Student: What is the target, and where does the binder sit?

Tutor: It is a TetR family transcriptional regulator from Actinomycetes, possibly just one domain of it. The binder, a nanobody, sits against a helical surface and an adjoining loop. Every structure and outcome here is a computer prediction, not a measurement.

Student: These are the sequences, numbered sequentially rather than by an antibody scheme.

Target: MTKSDRTTTGDRTATRDKERTRRAILDAAEAVFTERGANVALADIAVAAGVTKSGLMHHFPHREALVNGVAEHILTRLHEEVRAQIDLSENRPGKFTRAYIRAFTGDSEYVKRVLAPTSLITTLGTSPEREALYERDARILADAFAADGLPHTRVLLIRYATEGLAVAAASPYLSDEDLETARAELLAMTEVE

Starting nanobody: QVQLVESGGGLVQAGGSLRLSCAASGYTSSLQYMGWFRQAPGKEREGVAAMLLSDGSTLYADSVKGRFTISRDKGKNTVYLQMDSLKPEDTATYYCAAGTHDYFFLPPDHWGQGTQVTVSS

Folding the sequences together gives this model.
Amino acid sequence: MTKSDRTTTGDRTATRDKERTRRAILDAAEAVFTERGANVALADIAVAAGVTKSGLMHHFPHREALVNGVAEHILTRLHEEVRAQIDLSENRPGKFTRAYIRAFTGDSEYVKRVLAPTSLITTLGTSPEREALYERDARILADAFAADGLPHTRVLLIRYATEGLAVAAASPYLSDEDLETARAELLAMTEVE
Amino acid sequence: QVQLVESGGGLVQAGGSLRLSCAASGYTSSLQYMGWFRQAPGKEREGVAAMLLSDGSTLYADSVKGRFTISRDKGKNTVYLQMDSLKPEDTATYYCAAGTHDYFFLPPDHWGQGTQVTVSS
Repeated sequence: MTKSDRTTTGDRTATRDKERTRRAILDAAEAVFTERGANVALADIAVAAGVTKSGLMHHFPHREALVNGVAEHILTRLHEEVRAQIDLSENRPGKFTRAYIRAFTGDSEYVKRVLAPTSLITTLGTSPEREALYERDARILADAFAADGLPHTRVLLIRYATEGLAVAAASPYLSDEDLETARAELLAMTEVE
Repeated sequence: QVQLVESGGGLVQAGGSLRLSCAASGYTSSLQYMGWFRQAPGKEREGVAAMLLSDGSTLYADSVKGRFTISRDKGKNTVYLQMDSLKPEDTATYYCAAGTHDYFFLPPDHWGQGTQVTVSS
């Protein structure tokens, strides 16, 4: 995962370089699409990523492949935000749900941008590949909530209130103070005796 | 079907270091993460460190950040816990654990038998 793990043959170095290049292209594409919209030339994305157009095309043979990659990349980053909020010291019901609340109602500008109505994931549009990607993601999240040890109906209310607050936080209709108050209440609802 | 075997525990002076290892065997293809938990006498078991097996990403309890490092031998389904700057408060039975659910470090499905770490002042 880092260059410090590189102690071995050229095969491992080449594979790690390929993965690093792919990630750099996706980071650049996400940033460029967010700033300039999805109708940006692939050559401009290659420049932003520090690769040739041929190098980009090697990883993403056509625009749709790149768009699908960016959509997956966004979901991966959202998962990272939630994982970062897991408190491993907890060994009681609601560990995942509390992390979800903290991630989606916290200070992350990335989460707020991704859930805004004008978000990049919304503007990428649909395709069979992206629909399949979103359905898989929805199942991953549903399974995590189901395994979290809280009553299903409570989780349902908390989850969608959390998501609603995240969307509203990108608008003038929800103050930071009200977000903090609502967040504290949602966290309290995850405590089961 | 999954067996977890820990080793590397022992007695060490405060400020010292230990390295724990955990080998997973059996039906390991279903594992999503491996990690370390600990339990001191009279306290609840708590998670210490965890690693996703798919991409190697890690998470740590606040009490051990900067002092403990989880790592793995990718080819052998073995994870390690390097424990540096040990404190008496780290004294506990340390358990290797693994989960088969998803990427969010949900409660583990499999547990090792534990190895004692004692940190003397």

Which contacts does this first template make?

Tutor: Along the target's loop, the binder's E46 rests on S89, G47 forms a backbone hydrogen bond with L88, and L59 packs against I86 and L88. The binder's L52 and F105 meet the target's R83, while F104 and L106 lie against the helices, both touching F96 and A144.

Student: What does L59W+D102E do to the binder?

Tutor: This mutant scores far below the template. It has no reliable pose, so its contacts cannot be read. Tryptophan may be too bulky where CDR2's L59 meets the target's I86 and L88, but the change in CDR3, where D102 only grazes I140, could also matter.

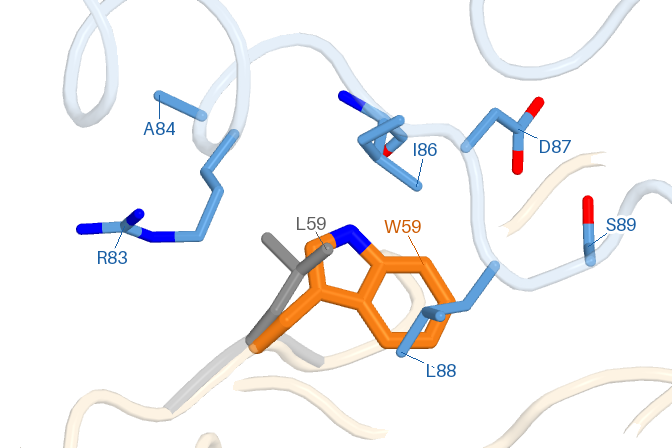
L59W laid onto the template's pose near the target's I86 and L88, with old side chains gray, new ones orange and target residues blue. Here and below, any dashes link polar atoms that lie close in one sampled model; only those that persist from model to model count as bonds in the text.

Student: And F104V+F105Y?

Tutor: It is expected to reduce affinity sharply, and again no dependable pose emerges. The binder's F104 spans the target's H79, V82, R83, F96, L141 and A144, a surface valine is probably too small to cover. The hydroxyl added at 105, beside R83, may contribute too.

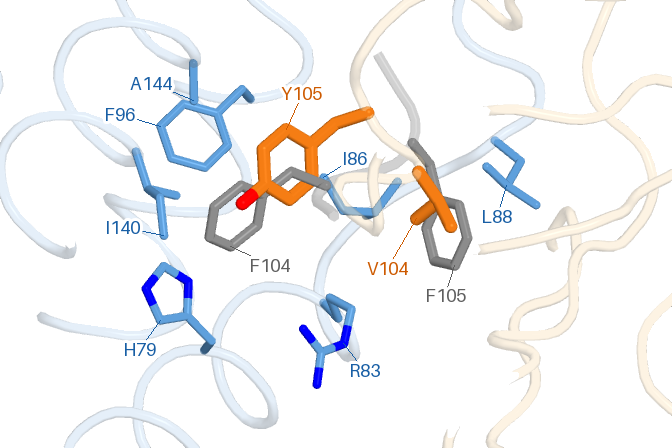
F104V+F105Y with the target's H79, R83, L88 and F96.

Student: What about Y33G+D102I?

Tutor: The modelled interaction gets stronger. Position 33, in CDR1, has no steady contact before or after, but I102 now packs on the target's H79 and I140, plausibly because a hydrocarbon suits that surface better than a charge. CDR3 also rearranges: F104 leaves the target's H79, R83 and F96, while Y103 settles against H79 and V82 and hydrogen-bonds to H79. Removing Y33 might permit that shift, so neither change gets sole credit. Both enter the template.

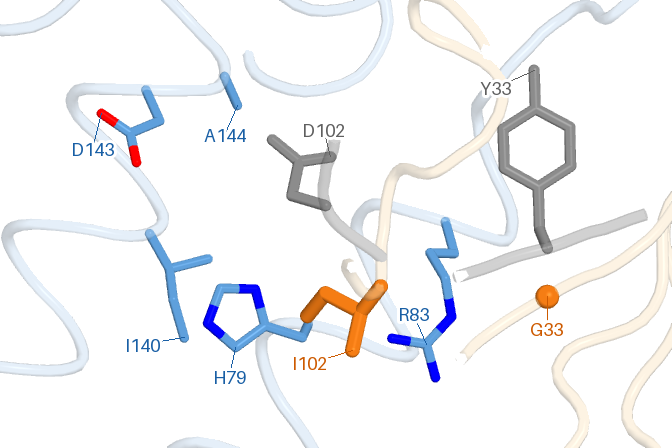
Y33G+D102I with the target's H79, R83 and I140.

Student: How does T100S+P107K fare?

Tutor: It outperforms the template in silico. Position 100 still has no steady contact, and K107, like the proline, only brushes the target's A147. The gain appears at the binder's H101, which now packs on I140 and D143 and hydrogen-bonds to the I140 backbone. Perhaps the changes let CDR3 settle differently. Both are carried forward.

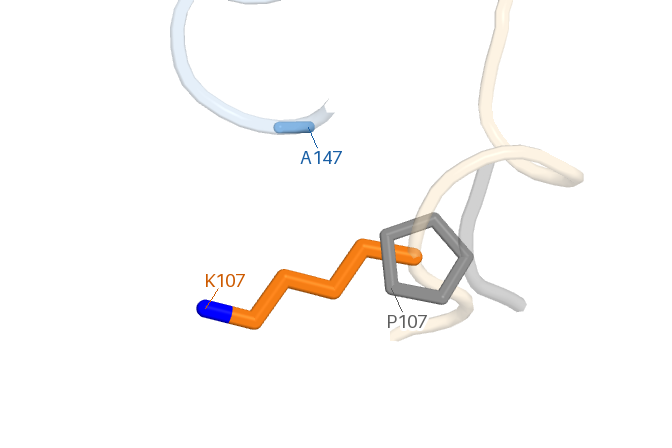
P107K beside the target's A147.

Student: What happens with I102P+F105D?

Tutor: That pair is predicted to be very harmful. P102 gives up packing on the target's H79 and I140 and makes a backbone hydrogen bond to R83. The binder's F105, which in this template lies on I86 and L88, becomes an aspartate that forms a salt bridge with R83 but leaves I86. The new polar bonds apparently cannot replace the hydrophobic packing.

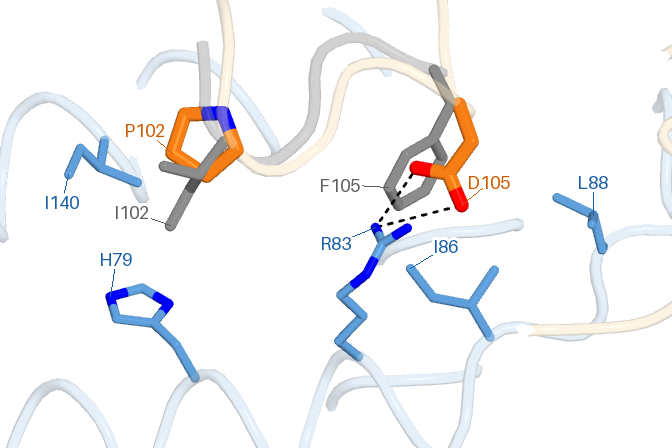
I102P+F105D with the target's H79, R83, I86, L88 and I140.

Student: And L52E+Y103W?

Tutor: It scores below the template. E52 turns a glancing contact with the target's R83 into a salt bridge. W103 keeps much of the tyrosine's packing and adds R83, but loses I140 and the hydrogen bond to H79. The binder's H101 also loses its bond to the I140 backbone, so the larger ring may disturb its neighbours.

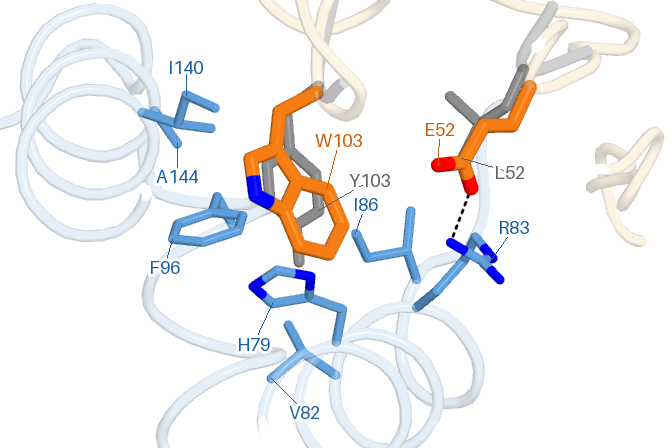
L52E+Y103W with the target's H79, V82, R83 and I140.

Student: What comes of Y103F+L106Y?

Tutor: The modelled interaction gets much weaker. Without the hydroxyl, F103 cannot hydrogen-bond to the target's H79, and it also leaves I86 and A144. Y106 touches A144 and A147 but abandons K95 and F96, perhaps because the ring does not fit where leucine does. Either loss could be responsible.

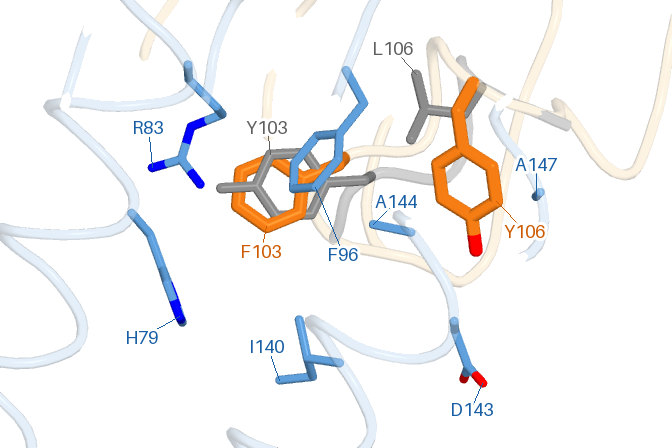
Y103F+L106Y with the target's H79, F96, A144 and A147.

Student: How about L52V+Y103W?

Tutor: This underperforms the template in silico. V52 just skims the target's R83, as leucine does, and W103 and H101 lose the same contacts as in the L52E mutant. Similar outcomes with such different residues at 52 suggest that tryptophan is the problem and that the salt bridge adds little.

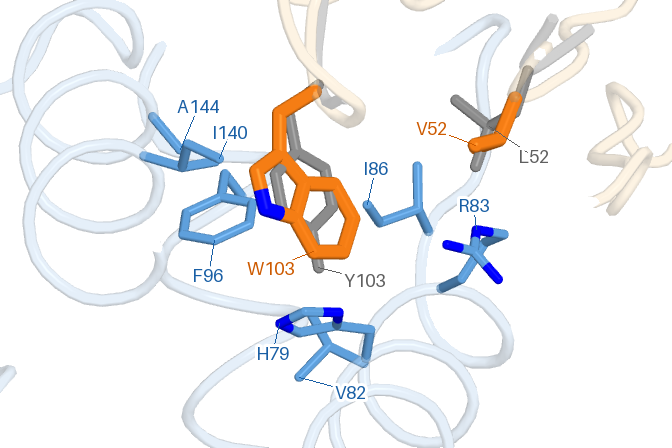
L52V+Y103W with the target's H79, R83, F96 and I140.

Student: What does H101R+L106I do?

Tutor: It is predicted to be harmless, scoring about level with the template, which stays as it is. R101 trades histidine's contacts with the target's I140 and A144 for a salt bridge with D143. I106 keeps K95 and F96 while shifting from A144 to A147 and D148. Both may be tolerable substitutes, or a gain may offset a loss.

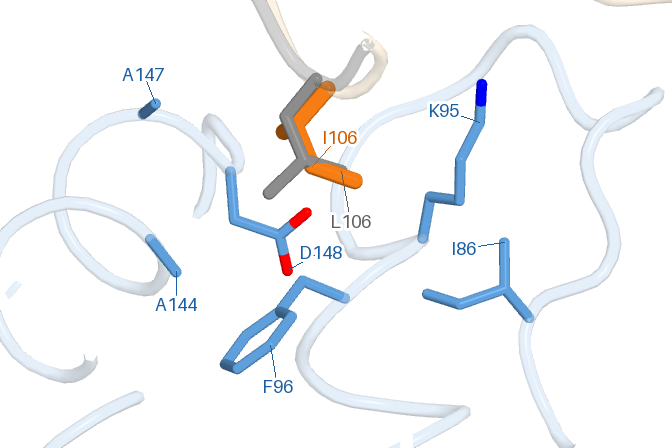
L106I with the target's K95, F96, A144, A147 and D148.

Student: And L59V+Y103N?

Tutor: Predicted affinity drops steeply. V59 still packs on the target's I86 and L88, but N103 only grazes I140 and A144, losing the tyrosine's hold on H79, V82, I86 and F96. The binder's H101 also lets go of I140. A small polar residue probably cannot fill this largely hydrophobic patch, and new bonds from the binder's Y60 and D62 to the target's loop do not make up for it.

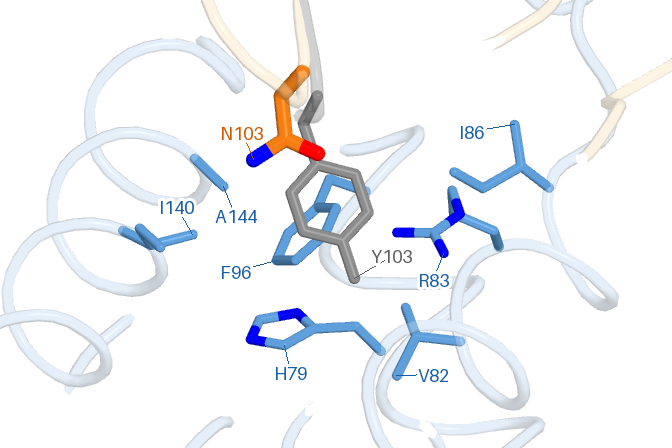
Y103N with the target's H79, V82, I86 and F96.

Student: What about Y103W+F105L?

Tutor: The mutant scores far below the template. W103 again lacks the hydrogen bond to the target's H79, and L105 keeps L88 but no longer reaches I86. The binder's S57 gains a hydrogen bond to R83, yet the drop exceeds that of the earlier tryptophan mutants, suggesting that the ring at 105 matters in its own right.

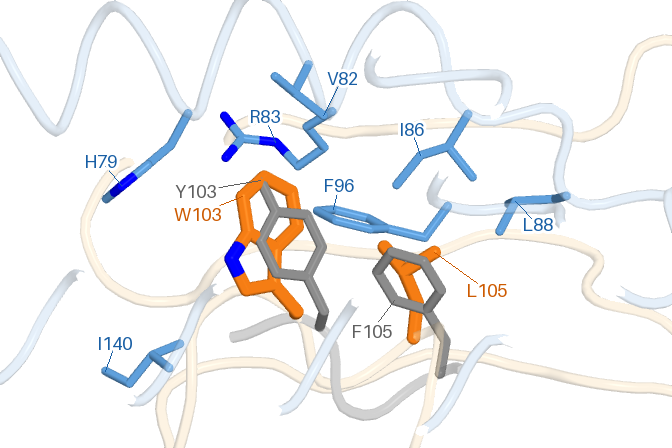
Y103W+F105L with the target's H79, I86 and L88.

Student: How does D55S+Y103E turn out?

Tutor: It is expected to reduce affinity greatly. Position 55, in CDR2, makes no steady contact either way. E103 leaves the target's H79, V82, I86 and F96 and lies near D143, where like charges should repel. The binder's H101 loses I140 and D143 too. Lost packing and repulsion are the likely causes.

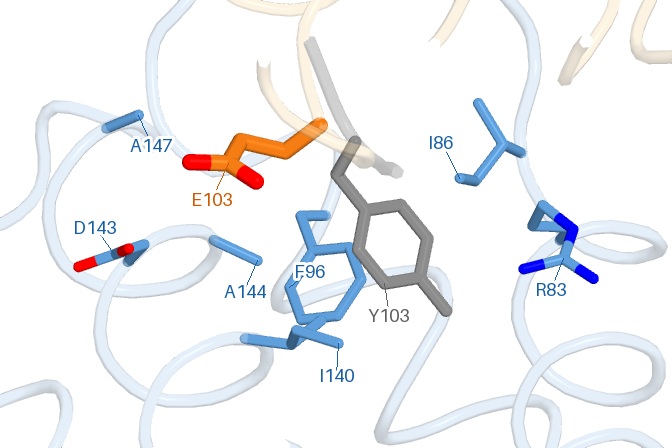
Y103E with the target's F96, I140, D143 and A144.

Student: And L52S+F105L?

Tutor: It underperforms the template by a wide margin in silico. S52 remains marginal beside the target's R83, while L105 again loses I86, and the binder's H101 comes away from I140 and D143. This is despite new salt bridges from the binder's D55 to the target's R23 and R83. With Y103 unchanged here, the result adds support for phenylalanine at 105, though the serine may play a part.

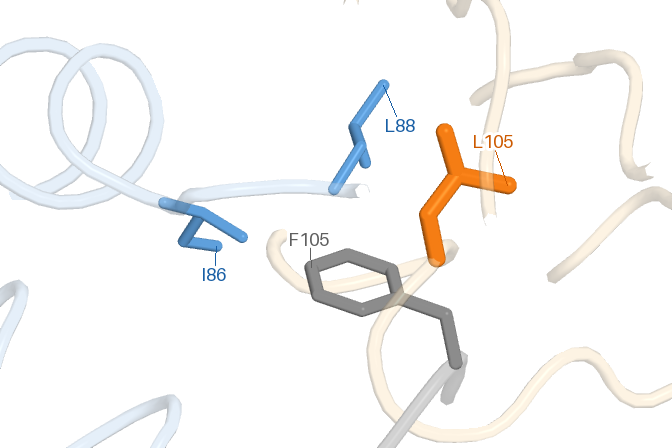
F105L beside the target's I86 and L88.

Student: What is the effect of S57G+L106P?

Tutor: The modelled interaction weakens greatly. G57 loses only a faint contact with the target's R83. P106, however, gives up K95, F96 and A144 and merely brushes A147 and D148. Proline has less reach than leucine and constrains the backbone, making it the likelier cause.

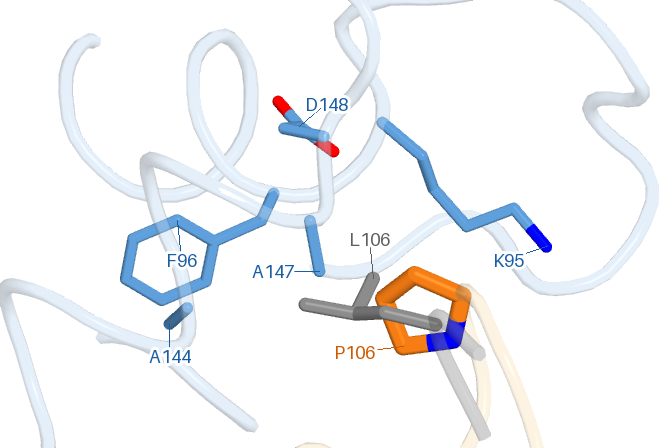
L106P with the target's K95, F96, A147 and D148.

Student: How about I102N+L106N?

Tutor: These changes are predicted to be harmful. N102 keeps the target's I140 but loses H79, and N106 makes only light contact around K95, F96 and A144. The binder's H101 also slips off I140. Asparagine is not far from the old residues in size, so its polarity probably suits these surfaces poorly.

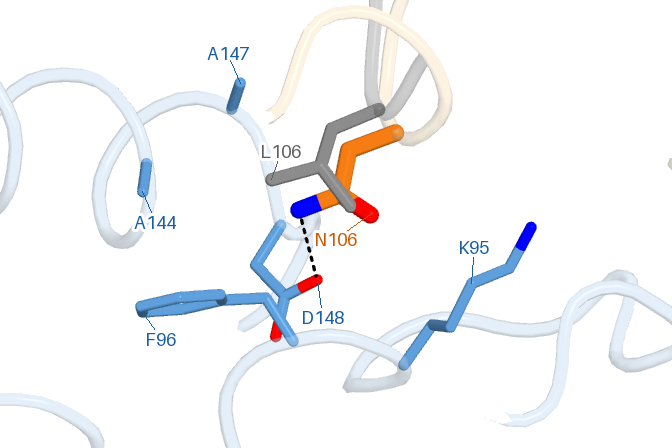
L106N with the target's K95, F96 and A144.

Student: And L59R+H101F?

Tutor: That scores far below the template. R59 hydrogen-bonds to the target's backbone at R83 and A84 and keeps L88, but leaves I86, as does the binder's Y103. F101 preserves histidine's packing yet cannot form its hydrogen bond to the I140 backbone. Either the charge beside the hydrophobic loop residues or that missing bond could explain it.

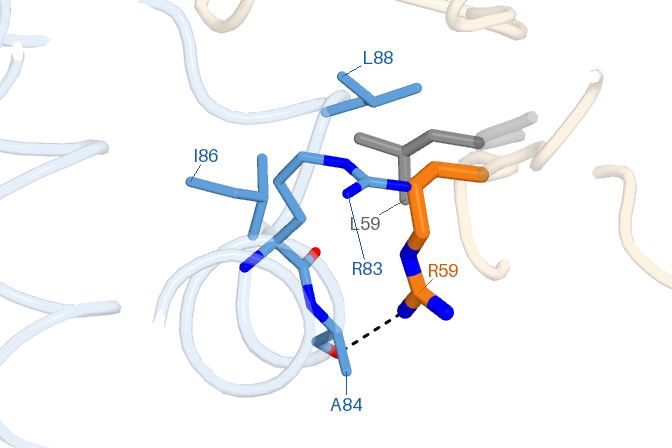
L59R with the target's R83, A84, I86 and L88.

Student: Which design comes out best overall?

Tutor: The one carrying Y33G+T100S+D102I+P107K. It scores far above the start, and its interface is predicted with confidence.

Final nanobody: QVQLVESGGGLVQAGGSLRLSCAASGYTSSLQGMGWFRQAPGKEREGVAAMLLSDGSTLYADSVKGRFTISRDKGKNTVYLQMDSLKPEDTATYYCAAGSHIYFFLKPDHWGQGTQVTVSS

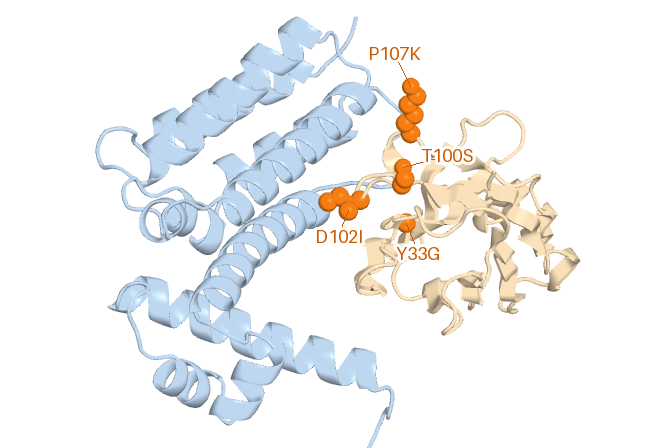
The final complex, with the target pale blue, the binder pale orange and side chains that differ from the start as orange spheres.

Student: So what does this target want from a binder?

Tutor: The predictions favor a largely hydrophobic CDR3 with well-placed hydrogen bonds. Tyrosine at 103 covers the target's V82, I86, F96, I140 and A144 while bonding to H79. Around it, they favor isoleucine at 102 against H79 and I140, phenylalanine at 105 on I86 and L88, and leucine or perhaps isoleucine at 106 against K95 and F96. Position 101 seems to want a donor, either histidine for the I140 backbone or arginine for D143. Along the target's loop, the binder's L59 covers I86 and L88, G47 bonds to the L88 backbone, and E44 and E46 rest on N91 and S89.

With the caution that every change comes paired with another, the predictions disfavor replacing Y103, especially with an acid near D143, and removing the ring at 105. They also disfavor proline or asparagine at 102 or 106, tyrosine at 106, tryptophan or arginine at 59, and trading hydrophobic packing for a salt bridge with the target's R83.